The surface this binder covers, on a rhodanese domain-containing protein from leotiomyceta, combines a helical face of hydrophobic and charged side chains with neighboring loops. The binder is a 63-residue helical minibinder. Every structure and binding effect described here is computed, and nothing has been measured.

Target sequence: MSNYTVASLKRVSAKALSEKILEEQEQAEPSFAVIDVRDVDYIGGHIKGSTNIPCNKIDALMPTLLRKVKDKKTVIFHCALSQQRGPFAALKYLRERDGLLAALGEAPPADQEVLLLERGFTGWQEDYGEDERLTEGFRKEIWR

Starting binder: ESLIEAFEKGMKDPKFRKKFKEFDKEFRDEAKSKASNLRDLSKYLDENFIPKLREFIRDFNKQ

A model of the two together, with the target as the first chain:
């Protein structure tokens, strides 16, 4: 129903996301999900609690993604830089979510925010890579 | 017609899906072969994904 473009995608800073993670870290079910769409460059760490759906496989993995995030208030996409793969995946999610829910006779969630993490994991790791509350599997040596 | 719309239309066609798998593998292999480190790999992927996908779709539609 809505016209989704790269220009219309809302963004969130690494700082704002880090605060949300820490705020909700004791909750069994966080209100948000982080979707990391890195593919062959998915190495050297990831945001704690994030799910990897490689961008080149997102079409095949869309049912899994939809089930994981259907009840989340906020879904945050990112790749390494959030310049092309991240926006592409977010737009595809928005179109597929609306289409699938319509086919099932359900209204799209009016309130779900879909955001793009500014500067992707490359930006994230500069500030939060070594913080084990926020980043898992960090390998500092590959980011030099 | 947006890139997303063109891609979704193409993915309904089995011939397009087969060629897309080939394109995808070649693009990722090229990125890995040209990059000397993680930052260059990510930069290549994020700078070239959209232009290469547009070119792939255009070439497929010309056949």
């Amino acid at each position: 129903m809505s016209n989704y473009t790269v220009a219309s995608l809302k963004r969130v800073s690494a700082k704002a996301l880090s605060e949300k993670i820490l705020e909700e870290q004791e909750q069994a079910e966080p209100s948000f999900a982080v979707i990391d769409v890195r593919d062959v460059d998915y190495i050297g760490g990831h945001i704690k609690g994030s799910t990897n759906i490689p961008c080149n496989k997102i079409d095949a993995l869309m049912p899994t993604l939809l089930r994981k995030v259907k009840d989340k208030k906020t879904v945050i996409f990112h790749c390494a830089l959030s310049q092309q793969r991240g926006p592409f995946a977010a737009l595809k999610y928005l179109r597929e979510r609306d289409g699938l829910l319509a086919a099932l006779g359900e209204a799209p969630p009016a309130d779900q925010e879909v955001l793009l993490l500014e500067r992707g994991f490359t930006g994230w790791q500069e500030d939060y890579g070594e913080d084990e509350r926020l980043t898992e599997g960090f390998r500092k040596e590959i980011w030099r | 017609e947006s890139l997303i719309e063109a891609f979704e239309k193409g993915m309904k066609d089995p011939k397009f899906r087969k060629k897309f798998k080939e394109f995808d593998k070649e693009f990722r292999d090229e990125a890995k072969s040209k990059a000397s480190n993680l930052r260059d790999l990510s930069k290549y992927l994020d700078e070239n994904f959209i232009p290469k996908l547009r070119e792939f779709i255009r070439d497929f539609n010309k056949q």

Each step tests one or two replacements in the binder against the incumbent, the best design so far.

## Step 1: I4L

Q: What follows from I4L, in the binder's first helix?

A: A predicted gain, and the variant becomes the incumbent. Isoleucine lies against target F88, L91 and R95; leucine keeps these and also reaches K92. Branching farther from the backbone, it probably fits better among the ring and the long aliphatic stems of this patch.

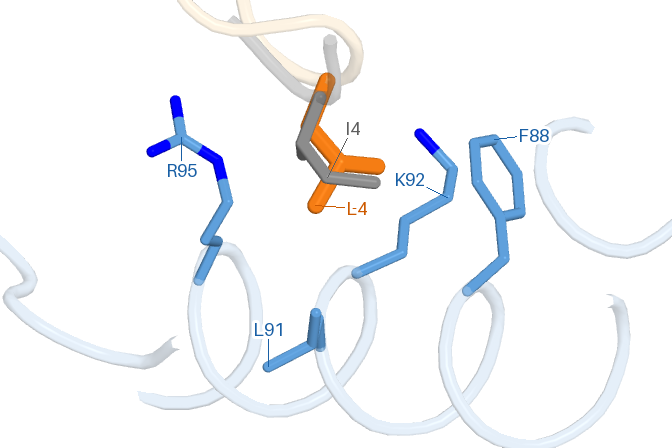
I4L beside target F88, L91, K92 and R95, with the old side chain gray, the new one orange and target residues blue. Only one of the repeated predictions is pictured each time, with dashes for its possible hydrogen bonds; only those that persist from model to model count as bonds in the text.

## Step 2: E8D+S42H

Q: How does E8D+S42H, spanning the first and third helices, fare?

A: It is predicted to bind worse. D8 keeps the salt bridge to target R95 and adds K92, but now faces like charge from D59 as well as E96. H42 trades serine's hydrogen bond to target D41 for packing on D41, A80 and W143, while binder L38 loses touch with D41. Repulsion or crowding could be responsible.

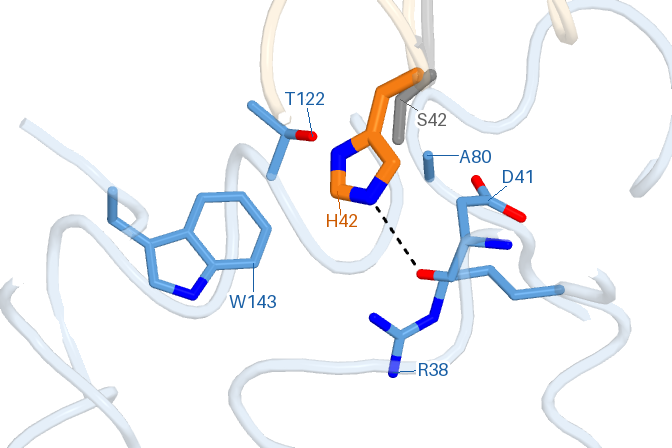
S42H with target R38, D41, A80, T122 and W143.

## Step 3: D24A+L53F

Q: What about D24A+L53F, in the second and third helices?

A: The predicted loss is large, and the variant cannot be placed reliably on the target. In the incumbent, D24 hydrogen-bonds to target N56 and L53 rests on target F88. Alanine cannot make that bond, and phenylalanine may be too bulky, but their effects cannot be separated.

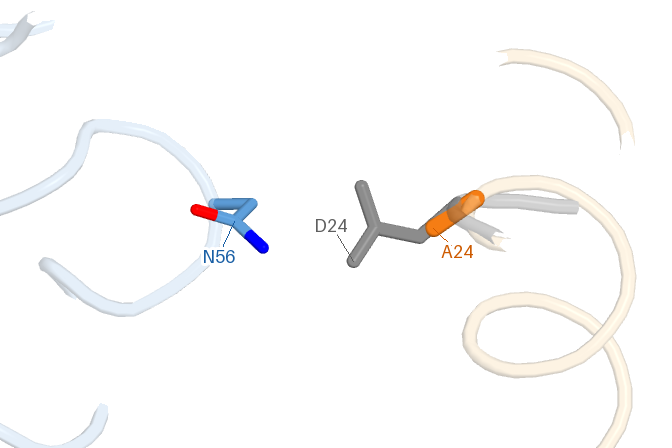
D24A near target N56, with the variant overlaid on the earlier design's pose.

## Step 4: R39M

Q: Does R39M, which removes a charge from the third helix, matter?

A: The predicted effect is neutral, so the incumbent stays. Arginine's hydrogen bond to the backbone of target W143 gives way to methionine packing against target T122. Either the two contacts are worth about the same, or neither contributes much.

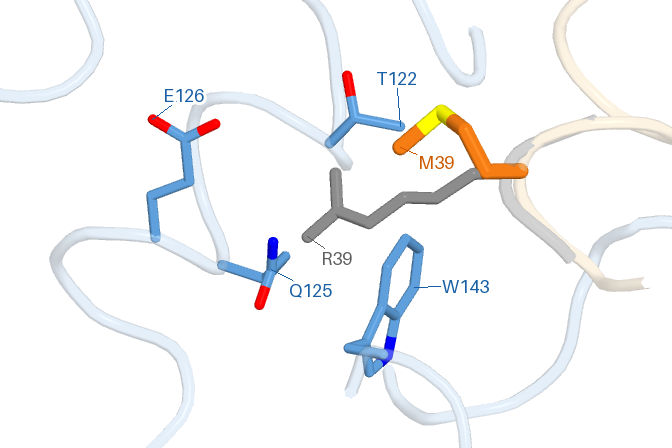
R39M among target T122, Q125, E126 and W143.

## Step 5: L38K

Q: And L38K, which puts a charge one position earlier?

A: This is computed to be unfavorable. Leucine sits against target D41, I43, I142 and W143. Lysine loses W143 and forms no salt bridge with D41. This largely hydrophobic patch seems to prefer a branched, nonpolar partner.

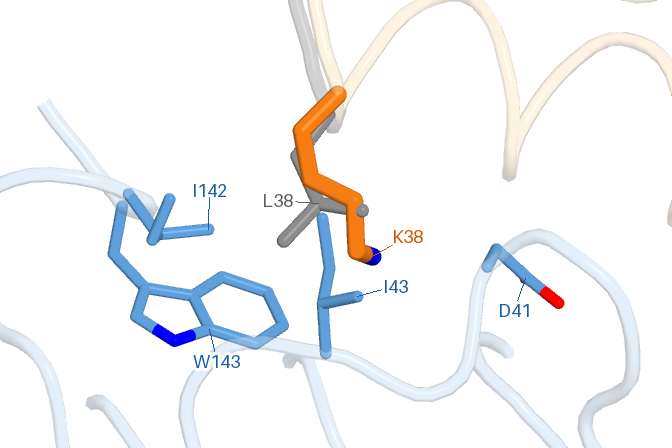
L38K against target D41, I43, I142 and W143.

## Step 6: F7Y

Q: What does the added hydroxyl of F7Y do in the first helix?

A: Predicted binding is essentially unchanged, and F7 is retained. Tyrosine preserves the packing on target F88, extends it to D59 and K92, and hydrogen-bonds to D59. That bond may only repay the cost of stripping water from the polar groups.

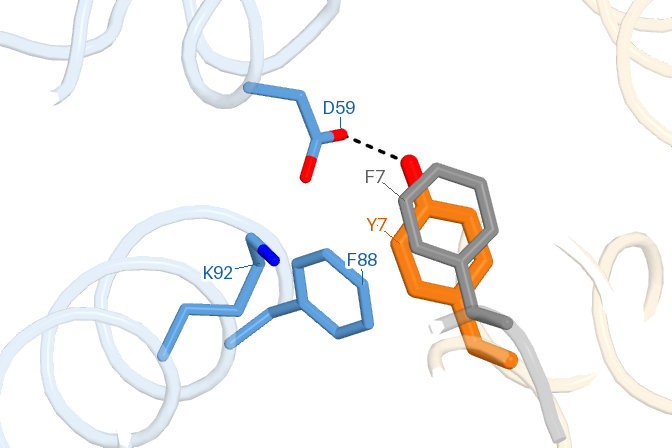
F7Y with target D59, F88 and K92.

## Step 7: E8M+L45M

Q: How do the methionines of E8M+L45M compare, in the first and third helices?

A: Their predicted effect is negative. M8 packs on target R95 and E96, shedding both the repulsion and the salt bridge, though binder E5 now pairs with R95. M45 keeps target R85 but shifts from D41 to V40. Nearby, binder D46 loses side-chain hydrogen bonds to the backbone of target Q83, Q84 and R85, which may explain the decline.

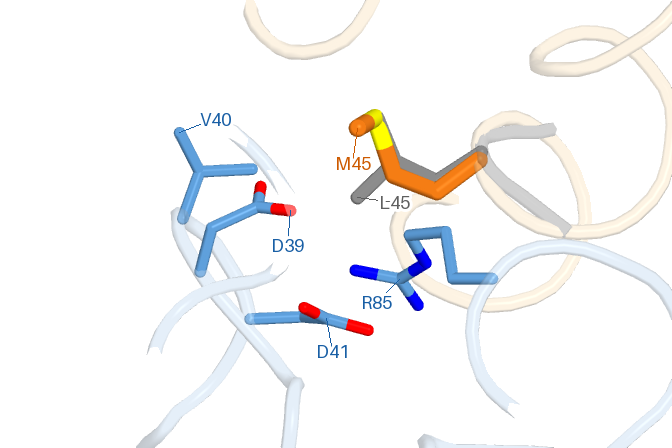
L45M near target D39, V40, D41 and R85.

## Step 8: P51V

Q: What happens when P51V takes the proline out of the third helix?

A: The result is a predicted loss. Both residues merely graze target Q84, so direct contact explains little. However, binder D46 loses side-chain hydrogen bonds to the backbone of target Q83 and Q84. Proline may shape the helix in a way that presents D46 to this loop.

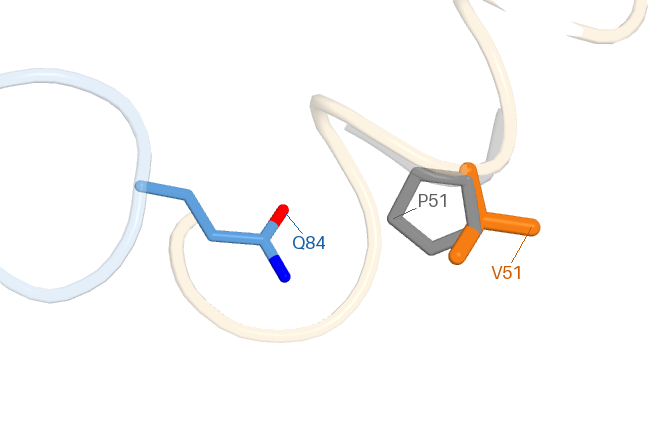
P51V beside target Q84.

## Step 9: M11Y

Q: What comes of M11Y, an aromatic replacement in the first helix?

A: It is predicted to bind about as well, leaving the incumbent in place. Methionine only brushes target D59, whereas tyrosine packs against it, and binder F7 gains contact with target D59 and K92. As in step 6, more contact with these charged residues appears to bring little.

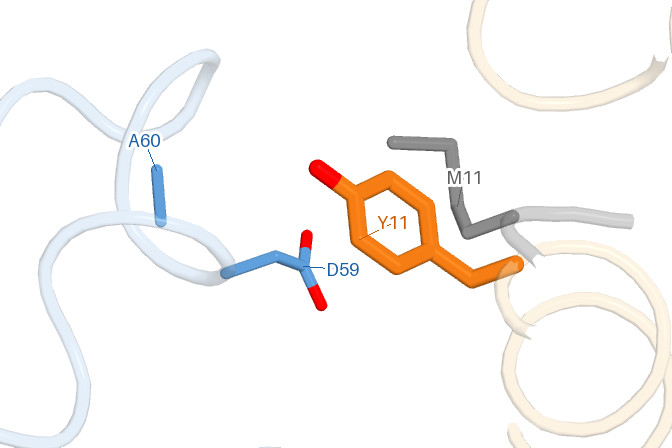
M11Y near target D59 and A60.

## Step 10: F7W+E47K

Q: How does F7W+E47K, a larger ring in the first helix and a charge reversal in the third, turn out?

A: The pair is computed to be unfavorable. Tryptophan spreads from target F88 onto I58, D59 and K92. K47 loses the backbone hydrogen bond that E47 makes to target Q84, and binder F49 and D46 also lose bonds to that loop. Its loosened grip plausibly outweighs the new packing, though either replacement could be the cause.

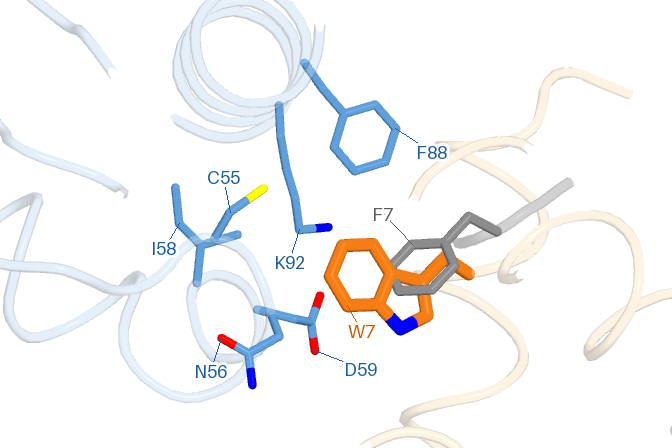
F7W among target C55, N56, I58, D59, F88 and K92.

## Step 11: L38I+S42G

Q: What is the effect of L38I+S42G, a turn apart in the third helix?

A: The predicted effect is positive, and this becomes the incumbent, with I4L carried along. I38 keeps leucine's partners, target D41, I43, I142 and W143. G42 gives up the hydrogen bond to target D41 and makes only glancing contact. Meanwhile, binder R39 gains a salt bridge to target E126, and binder K43 packs on target L81. Removing a side chain may let the helix settle closer, but neither replacement is tested alone.

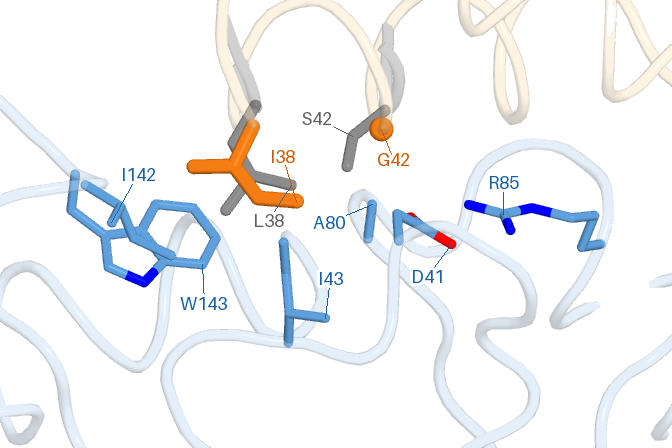
L38I+S42G with target D41, I43, A80, R85, I142 and W143.

## Step 12: F49L

Q: What results from F49L, aromatic to aliphatic in the third helix?

A: The design is predicted to bind worse. Phenylalanine packs against target C55, Q84, R85 and F88. Leucine keeps the backbone hydrogen bond to Q84 but packs only on R85, and binder I50 slips off target F88. The broad ring seems necessary to fill this space.

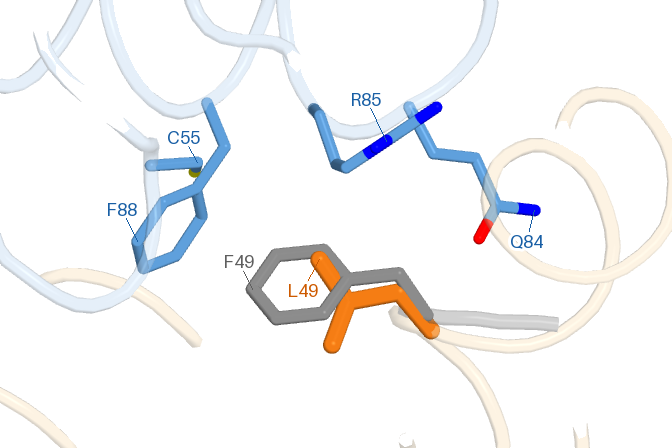
F49L amid target C55, Q84, R85 and F88.

## Step 13: F7Y+I50D

Q: What if tyrosine returns alongside a third-helix aspartate, in F7Y+I50D?

A: There is no clear predicted gain or loss, and neither replacement is kept. Y7 again hydrogen-bonds to target D59. D50 loses isoleucine's contact with target F88 but retains its packing and backbone hydrogen bond with Q84. Since F7Y alone is neutral in step 6, position 50 probably tolerates a polar side chain.

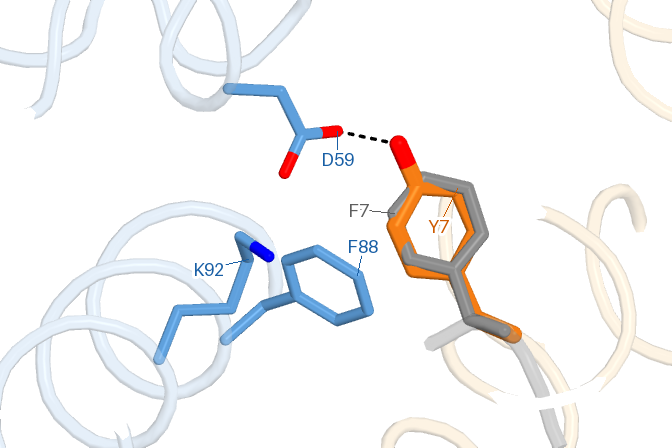
F7Y beside target D59, F88 and K92.

## Step 14: L45I+D46E

Q: How do the conservative third-helix replacements L45I+D46E perform?

A: They bring a large predicted loss. I45 touches target D41 and R85 just as leucine does. D46 hydrogen-bonds to the target backbone all the way from L81 to R85; the longer glutamate keeps only Q83 and Q84, despite gaining a salt bridge with R85. Binder K43, E47 and F49 lose contacts too. The loop probably fits aspartate's shorter reach, although L45I may contribute.

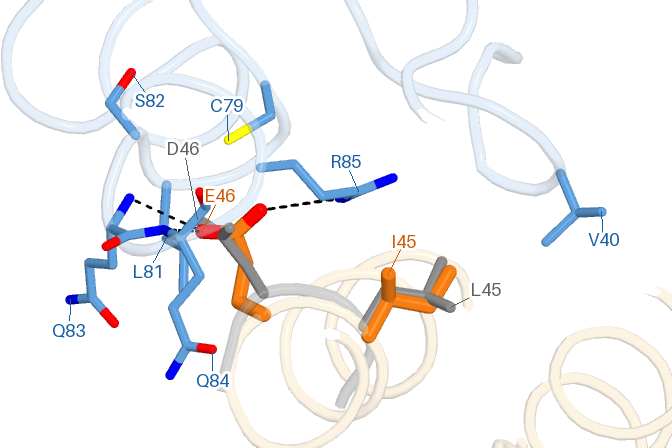
L45I+D46E with target V40, C79, L81, S82, Q83, Q84 and R85.

## Step 15: E47N

Q: What does E47N, an amide for an acid in the third helix, change?

A: The computed effect is negligible, so E47 stays. Both residues hydrogen-bond to target Q84 through their own backbone, which suggests that the negative charge is dispensable here.

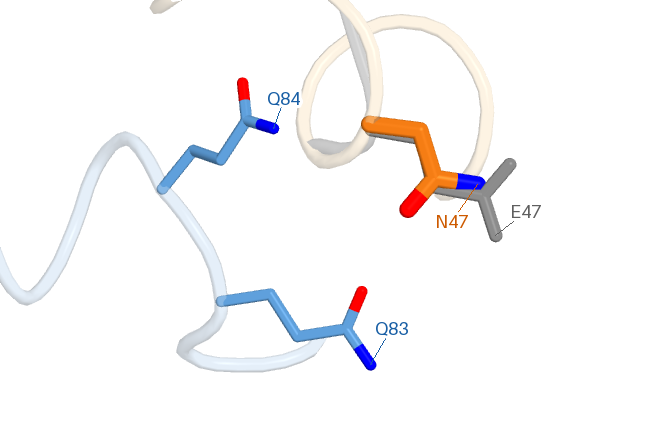
E47N near target Q83 and Q84.

## Step 16: L41K

Q: How does L41K, a positive charge in the third helix, fare?

A: A loss is predicted. Lysine, like leucine, packs on target V40 and D41, but makes no salt bridge with the aspartate. The contacts barely distinguish the two; an unpaired charge against valine may be the cost.

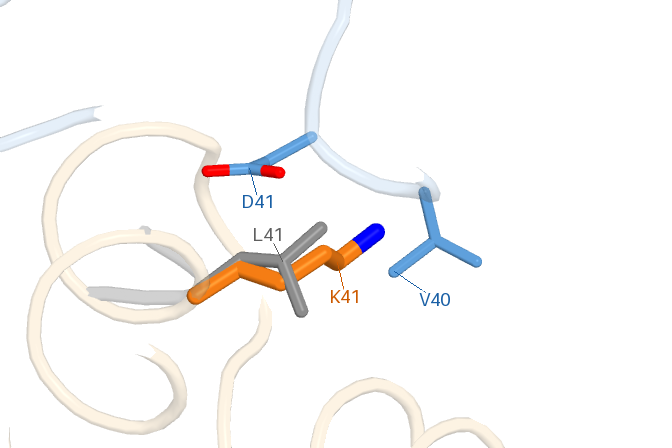
L41K against target V40 and D41.

## What the target wants

The best design is the incumbent from step 11, carrying I4L+L38I+S42G. It is predicted to bind far better than the start, with a confidently modelled interface.

Final binder: ESLLEAFEKGMKDPKFRKKFKEFDKEFRDEAKSKASNIRDLGKYLDENFIPKLREFIRDFNKQ

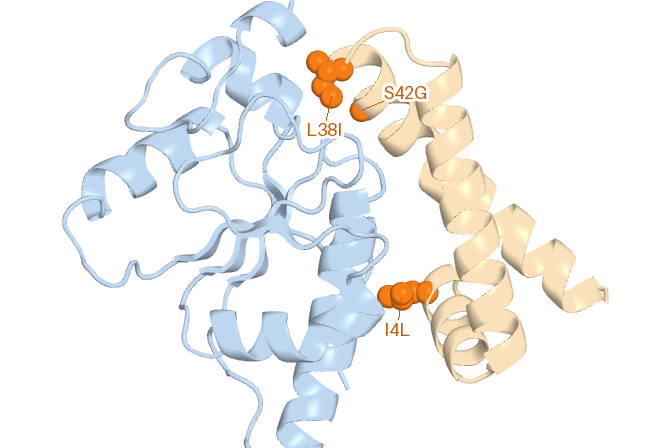
The final complex, with the target pale blue, the binder pale orange and side chains that differ from the start as orange spheres.

The predictions favor a short carboxylate at binder position 46, bonded to the backbone of target L81 through R85, with F49 filling the adjacent space and P51 retained. They favor leucine at binder position 4 against the target's F88 face, and branched hydrophobic residues at binder positions 38 and 41, against target W143 and V40 respectively. Glycine at 42 is favored in combination with I38. Binder E8, D24, L45 and L53 are safest kept, though each is changed only in a pair.

Binder positions 7, 11, 39, 47 and probably 50 accept some variation without predicted benefit. The predictions argue against lysine at 38 or 41, a smaller side chain at 49, and replacements that weaken the hydrogen bonds between binder D46 and the target loop, even when they add contacts elsewhere.